# A nanobody on the helical face of DA05R1

The target, the designed protein DA05R1: ADENIAKFEKAYKKAEELNQGELMGRALYNIGLEKNKMGKAREAAEYFFRAAIVFYKEHDTDGLRRAAKSLKEAITAIPEEEGRKEAKEMAKKAEEWLQAEQNN

The starting nanobody: QVQLVESGGGLVQAGGSLRLSCAASGSISLYLRVGWYRQAPGKQRELVAAIDAFGSITYADSVKGRFTLSRDNAKNTVYLQMNSLKPEDTAVYYCNVDDVDDYWGQGTQVTVSS

Folding the sequences together gives this model.
């Protein structure tokens, strides 16, 4: 899991150098998946949200949909004291972005 | 929409210290990048220090070892501790958040006298 996260961080930075926004979003999304596997649901939600930001900026509706879904699914595993309310706000924003893309 | 409010600038003698604060209206831990830039008269705006999406901090070579970037997620605030200040550090310092849009503070003047 830690090895995979380091690989995805490297991929993100490479994609950023090459201005490849969709690959940046995919890297963040994959880190979110790894954090979920480690039981770090709050961190997973944060990475899914960051992926949603990138996918929205790139107009990658399929990526945004996946990130928003995974973010919503992560919420139930977040202890209340670890910011479940903030994660619900993240999910609401990602859903709003998804709706904006679908209406255009 | 993110609003950013900088504070802590001012006039200080060379060798002195200042601490800049940037309070955000939203959670700073969720941004792709948050940090400080500066612009001296007649020069282009340059990166001073930033925290990326992975929590790694990058410093400009000219400030490394003297400036420390930190954040307080509970207060949605990022801090720049500036020690061993030099006249060359004189500039307007801007807080910046990279999100869906780029958000910039109004800027705070730092003046370091000889």
């Amino acid at each position: 899991a830690d090895e995979n996260i380091a690989k995805f961080e490297k991929a993100y930075k490479k994609a950023e150098e090459l201005n490849q926004g969709e690959l940046m979003g995919r890297a963040l999304y994959n880190i979110g998946l790894e954090k979920n596997k480690m039981g770090k649901a709050r961190e997973a939600a944060e990475y899914f949200f960051r992926a949603a930001i990138v996918f929205y900026k790139e107009h990658d509706t399929d990526g945004l949909r996946r990130a928003a879904k995974s973010l919503k699914e992560a919420i139930t595993a977040i202890p209340e004291e670890e910011g479940r309310k903030e994660a619900k706000e993240m999910a609401k924003k990602a859903e709003e972005w998804l709706q904006a893309e679908q209406n255009n | 929409q993110v609003q950013l409010v900088e504070s802590g600038g001012g006039l200080v003698q060379a060798g002195g210290s200042l601490r800049l604060s940037c309070a955000a209206s939203g959670s700073i831990s969720l941004y792709l990048r948050v940090g400080w830039y500066r612009q001296a008269p007649g020069k282009q705006r340059e990166l001073v220090a930033a925290i990326d999406a992975f929590g790694s901090i990058t410093y400009a070579d000219s400030v490394k070892g003297r400036f420390t970037l930190s954040r307080d997620n509970a207060k949605n605030t990022v801090y720049l501790q500036m020690n061993s200040l030099k006249p060359e550090d004189t500039a307007v310092y801007y807080c910046n958040v990279d999100d869906v849009d780029d958000y910039w503070g109004q800027g705070t003047q730092v003046t370091v006298s000889s």

The site lay across target helices that mixed charged and hydrophobic side chains. In the nanobody's first binding loop, CDR1, Leu30 and Leu32 rested around target Phe49, Arg50 and Ile53, while Arg33 formed a salt bridge with target Glu16. CDR2 placed Phe54 beside target Tyr12 and Tyr47. In CDR3, Asp98 paired with target Lys57, and Val100 met target Tyr56 and Trp97. Numbering is sequential along each chain and follows no antibody scheme.

All structures and outcomes here reflect a computational prediction of the interface, and none was measured experimentally. Each mutant was compared with the template, the best design up to that point.

## CDR3 and the backbone hydrogen bonds

Changing binder valine 100 to phenylalanine was strongly disfavored by the calculation. Valine had fitted against target Tyr56 and Trp97, whereas the mutant could not be placed reliably. The larger ring may have been hard to accommodate there.

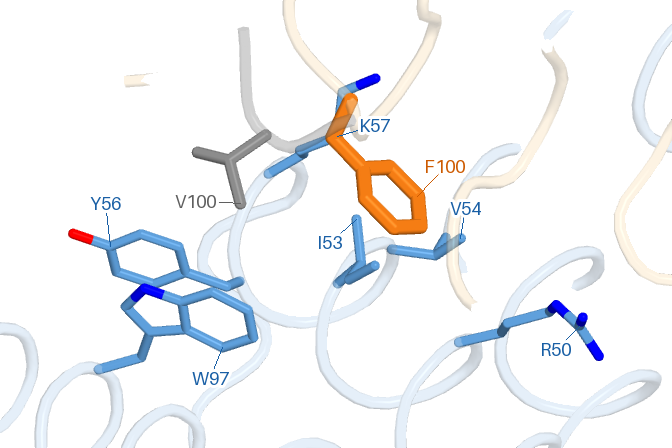
Valine 100 (gray) to phenylalanine (orange), overlaid on the template's pose, with target residues including Tyr56 and Trp97 in blue. In every panel, a dashed line is a polar contact in that particular model; the discussion ignores those that don't recur across predictions.

Alanine 53 to serine, together with aspartate 99 to arginine, came out ahead in the prediction, and this mutant became the template. Both binder positions kept their backbone hydrogen bonds, to target Arg50 and Lys57 respectively. The serine added packing against Arg50, and the arginine against target Ile53. Removing a carboxylate in favor of a longer chain plausibly suited that hydrophobic neighbor, but neither substitution could be credited alone.

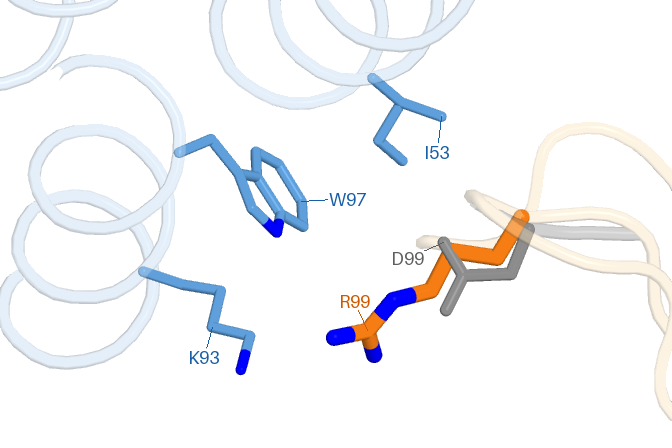
Aspartate 99 to arginine, with target Ile53, Lys93 and Trp97.

Serine 29 to leucine was predicted to destabilize the complex severely. The binder's serine had made a backbone hydrogen bond to target Arg50, and no dependable pose emerged with leucine. Since leucine retains the backbone groups, its bulk or the missing hydroxyl may have disturbed the loop.

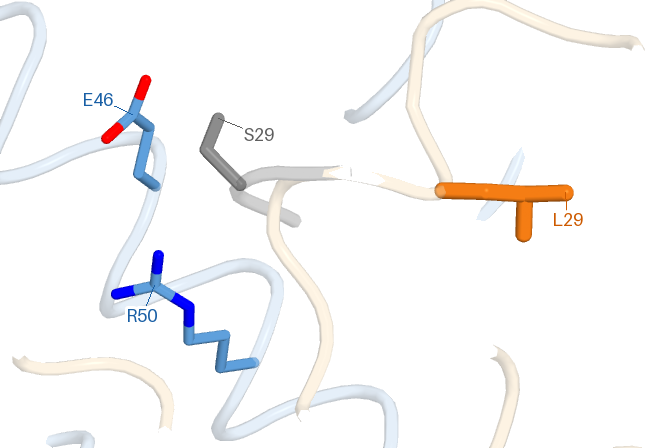
Serine 29 to leucine, overlaid on the template's pose, near target Glu46 and Arg50.

## CDR2 and the Tyr12 patch

The mutant carrying aspartate 52 to leucine fell far behind in the prediction. The binder's aspartate had only grazed target Lys13, yet without it the nanobody's position became uncertain. So slight a contact explained little, although the carboxylate might have supported the loop or complemented the lysine's charge.

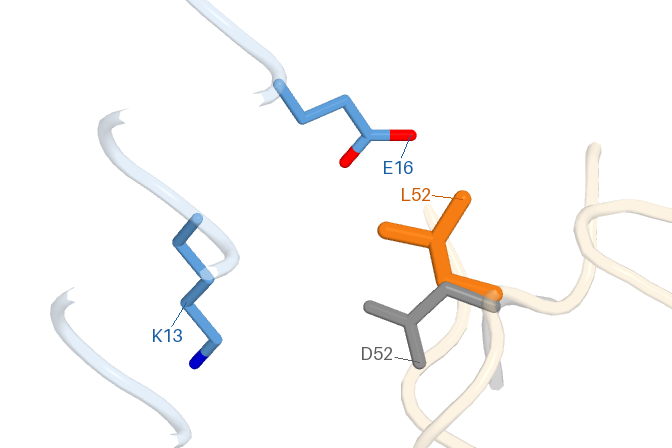
Aspartate 52 to leucine, with target Lys13 and Glu16.

The calculation also heavily disfavored phenylalanine 54 to tyrosine. The binder's ring had nestled among target Glu9, Tyr12, Lys13, Leu28, Ile31 and Tyr47, and the mutant had no well-defined pose. Tyrosine adds only a hydroxyl, which suggested that this pocket lacked either room or a hydrogen-bond partner for it.

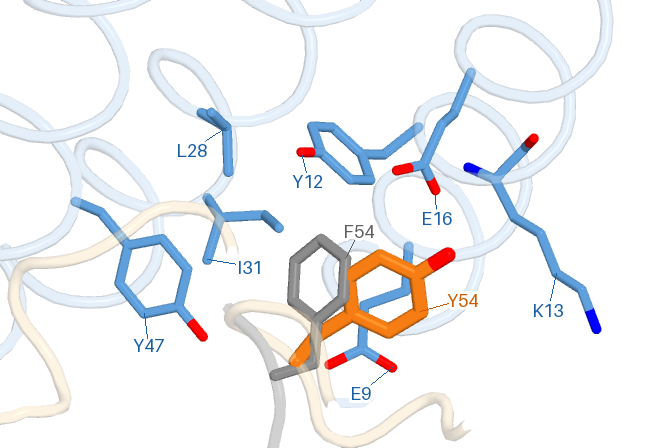
Phenylalanine 54 to tyrosine, among target residues including Tyr12, Leu28, Ile31 and Tyr47.

## Around target Ile53

Valine 100 to tryptophan came out behind in the prediction. The indole kept valine's contact with target Trp97 but exchanged Tyr56 for Phe49 and Ile53. Elsewhere, binder Arg33 lost its salt bridge to target Glu16, and binder Phe54 and Arg99 lost their packing against target Lys13 and Ile53, respectively. As with phenylalanine, a large ring seemed to fit poorly with the rest of the interface.

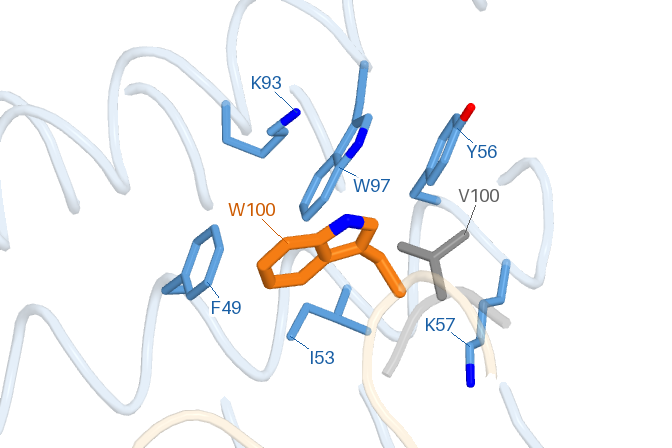
Valine 100 to tryptophan, with target Phe49, Ile53, Tyr56 and Trp97.

Replacing arginine 99 with isoleucine was predicted to destabilize the complex. Isoleucine preserved both the packing against target Ile53 and the backbone hydrogen bond to Lys57, so local contacts did not explain the result. The losses appeared at target Arg50, which no longer touched binder Leu32 or made its backbone hydrogen bond with binder Ser53.

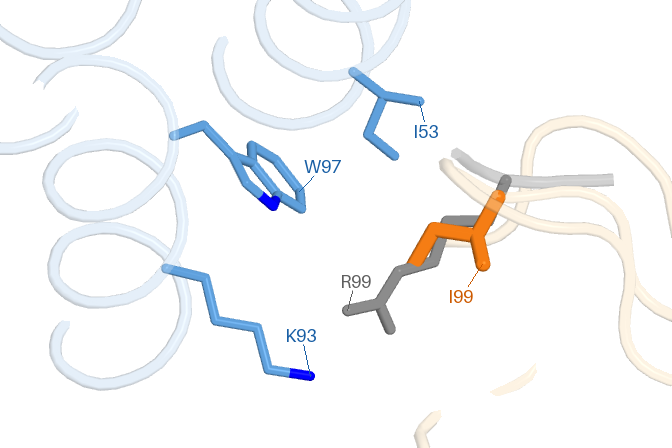
Arginine 99 to isoleucine, with target Ile53, Lys93 and Trp97.

A double substitution, leucine 32 to valine and phenylalanine 54 to aspartate, was sharply disfavored by the calculation. The leucine had covered target Arg50, Ile53 and Val54, and the phenylalanine had filled the pocket by target Tyr12. No reliable pose remained. Shortening one hydrophobic side chain and replacing another with a charge could each have been costly, but their effects were inseparable.

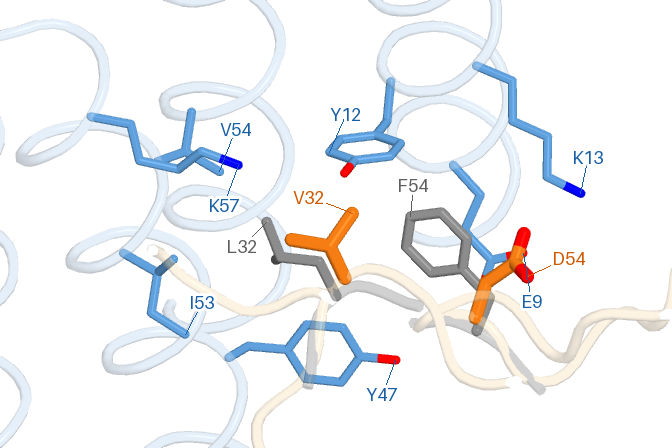
Leucine 32 to valine and phenylalanine 54 to aspartate, overlaid on the template's pose, with target Tyr12, Tyr47, Ile53 and Val54.

## CDR1 and the Phe49 surface

With leucine 30 changed to histidine, the binder came out behind in the prediction. In the template, leucine lay against target Glu46, Phe49, Glu86 and Met90. Histidine lost Glu46, kept the others and added a hydrogen bond to Glu86. That bond apparently did not repay the cost of setting a polar ring on a partly hydrophobic surface.

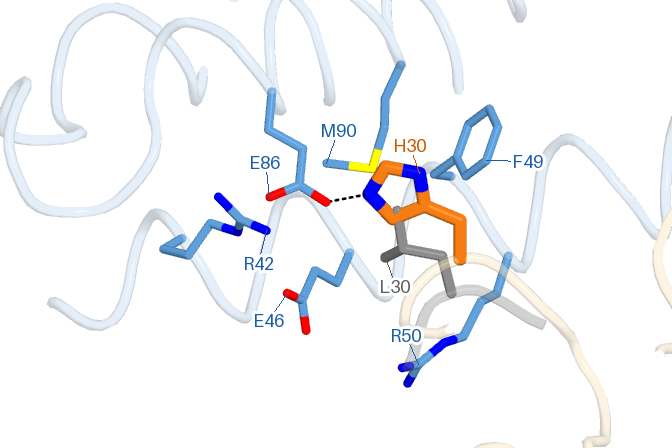
Leucine 30 to histidine, with target Glu46, Phe49, Glu86 and Met90.

Leucine 30 to isoleucine was predicted to stabilize the complex greatly, and it joined Ser53 and Arg99 in the template. Isoleucine retained target Glu46, Phe49 and Met90 and touched Arg50 in place of Glu86. Nearby, binder Ile28 gained packing against target Phe49, Glu89 and Met90, although binder Ser29 and Ser53 gave up their backbone hydrogen bonds to target Arg50. Branching closer to the backbone probably reseated CDR1, letting two isoleucines share the hydrophobic patch.

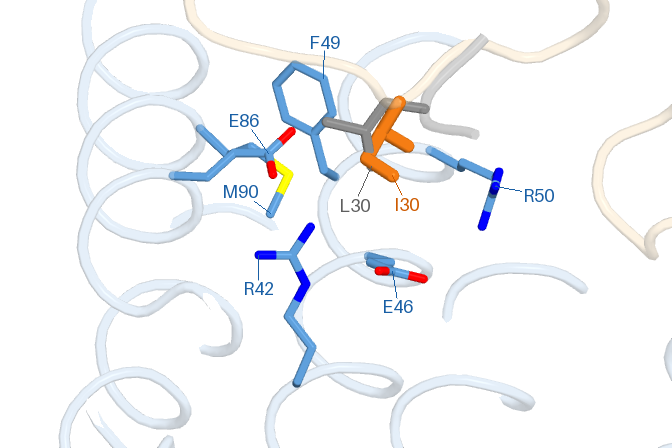
Leucine 30 to isoleucine, with target Glu46, Phe49, Arg50 and Met90.

Leucine 32 to isoleucine, combined with arginine 99 to tryptophan, came out about level in the prediction, and the template was kept. The isoleucine held target Arg50 and Ile53 but lost Val54. The tryptophan preserved arginine's contacts, by now target Phe49, Ile53 and Lys57, and added Lys93 and Trp97. The substitutions may have offset each other, or each may have mattered little.

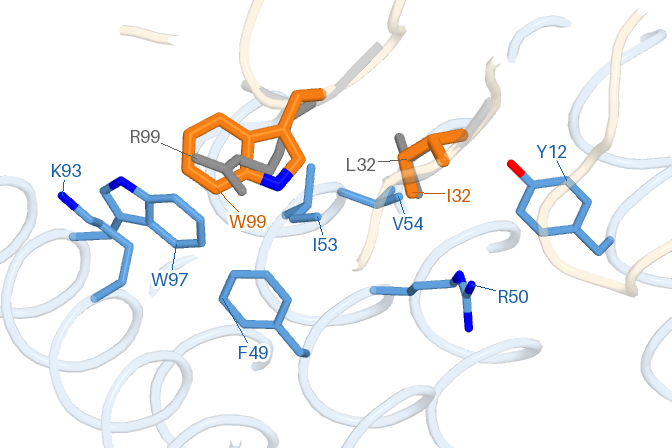
Leucine 32 to isoleucine and arginine 99 to tryptophan, with target Arg50, Ile53, Val54, Lys93 and Trp97.

## The loops flanking target Arg50

The calculation strongly disfavored serine 53 to leucine. In this template, the binder's serine leaned on target Arg50 and made a backbone hydrogen bond to Tyr47. Leucine lost that bond while packing against target Tyr12, Leu28, Tyr47 and Arg50, and binder Val100 gained contact with target Ile53. The wider packing seemed a poor exchange for a small, hydrogen-bonded residue.

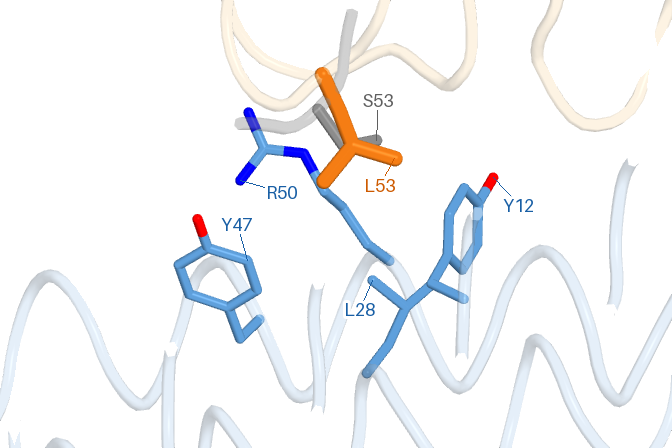
Serine 53 to leucine, with target Tyr12, Leu28, Tyr47 and Arg50.

Serine 27 to arginine, paired with isoleucine 28 to leucine, finished far behind in the prediction. The serine had only brushed target Glu86 and Glu89, whereas arginine pressed against Glu86 and Arg42, bringing two positive charges together. The leucine lost isoleucine's hold on target Phe49, Glu89 and Met90. Binder Ser29 lost its hydrogen bonds to target Glu86, and binder Ile30 left target Arg50, which instead bonded to binder Ser29 and Ser53. Repulsion and lost packing were both plausible causes.

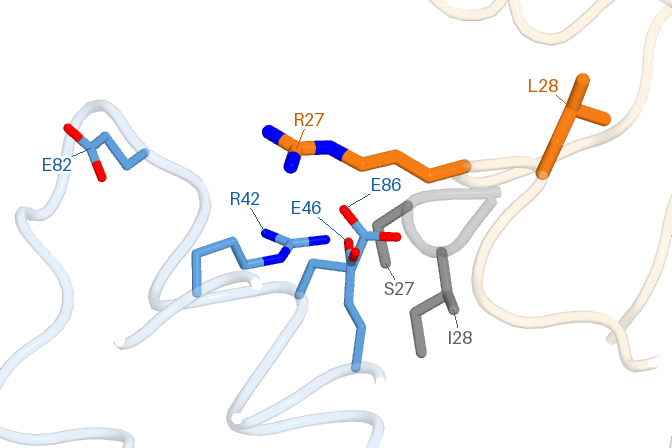
Serine 27 to arginine and isoleucine 28 to leucine, with the template overlaid on the mutant's pose, near target Arg42 and Glu86.

A large destabilization was predicted for serine 53 to aspartate. Serine's backbone hydrogen bond and packing gave way to glancing contacts with target Tyr12, Leu28, Tyr47 and Arg50. No salt bridge formed despite the nearby arginine, so the carboxylate may have been partly shielded from water without compensation.

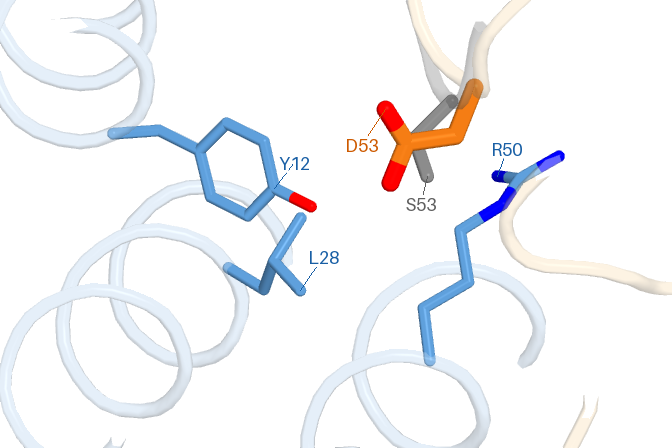
Serine 53 to aspartate, with target Tyr12, Leu28 and Arg50.

The mutant combining isoleucine 28 to serine with isoleucine 30 to leucine was heavily disfavored by the calculation. Both isoleucines had covered target Phe49 and Met90, but neither replacement kept a consistent contact, and the nanobody shifted. Hydrogen bonds from binder Ser29 to target Glu86 and from binder Tyr31 to target Arg50 also disappeared. The hydrophobic pair may thus have positioned the loop for its polar contacts.

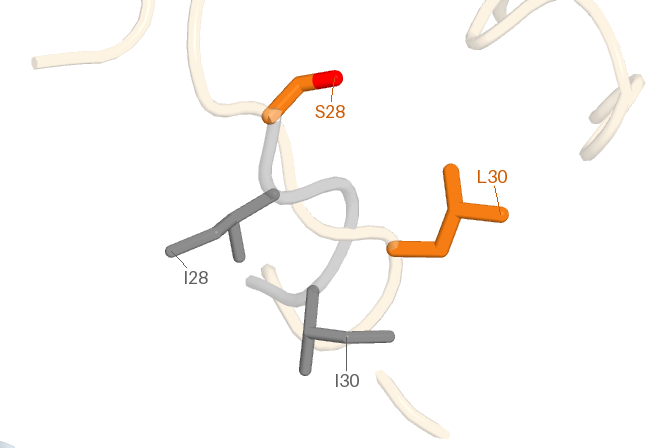
Isoleucine 28 to serine and isoleucine 30 to leucine, with the template overlaid on the mutant's pose and no target residue near enough to draw.

Reverting isoleucine 30 to leucine and serine 53 to alanine left the binder far behind in the prediction. Leucine kept only target Phe49 and Met90, while alanine merely skimmed target Leu28, Tyr47 and Arg50. Binder Ser29 regained its backbone hydrogen bond to target Arg50, but binder Ile28 lost its packing. Given the earlier single substitution at position 30, leucine could have accounted for much of the decline, leaving alanine's share uncertain.

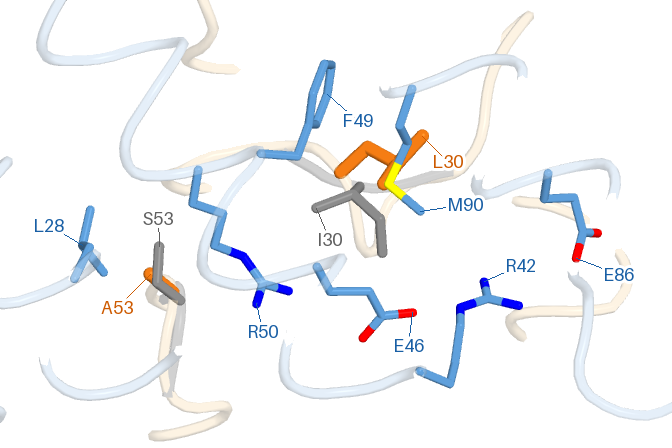
Isoleucine 30 to leucine and serine 53 to alanine, with target Leu28, Phe49, Arg50 and Met90.

## The whole interface

The best design carried leucine 30 to isoleucine, alanine 53 to serine and aspartate 99 to arginine. It came out far ahead of the starting nanobody in the prediction, with a confidently modelled interface.

Its sequence: QVQLVESGGGLVQAGGSLRLSCAASGSISIYLRVGWYRQAPGKQRELVAAIDSFGSITYADSVKGRFTLSRDNAKNTVYLQMNSLKPEDTAVYYCNVDRVDDYWGQGTQVTVSS

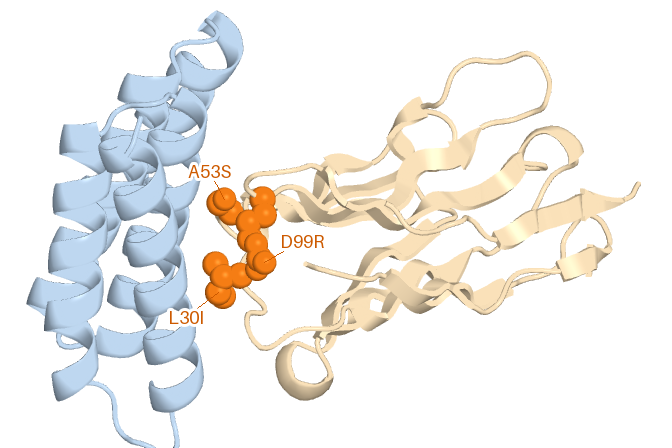
The final complex, with the target pale blue, the binder pale orange and the side chains that differ from the start as orange spheres.

The predictions favored a binder with isoleucines at 28 and 30 over target Phe49 and Met90, an aliphatic residue at 32 against target Ile53, phenylalanine at 54 in the target's Tyr12 pocket, and compact valine at 100 beside target Tyr56 and Trp97. Binder position 53 was best served by small, neutral serine. At 99, arginine did better than isoleucine, while tryptophan was tolerated in a double mutant. Polar support came from hydrogen bonds of binder Ser29 and Tyr31 to target Glu86 and Arg50, and from salt bridges of binder Arg33 and Asp98 to target Glu16 and Lys57.

The calculation argued against large aromatic rings at binder position 100, leucine at 29, 52 or 53, aspartate at 53, histidine at 30 and even one added hydroxyl at 54. Extra contacts alone did not ensure a better prediction, and the largest computed gain came from changing the shape of a side chain without changing its size.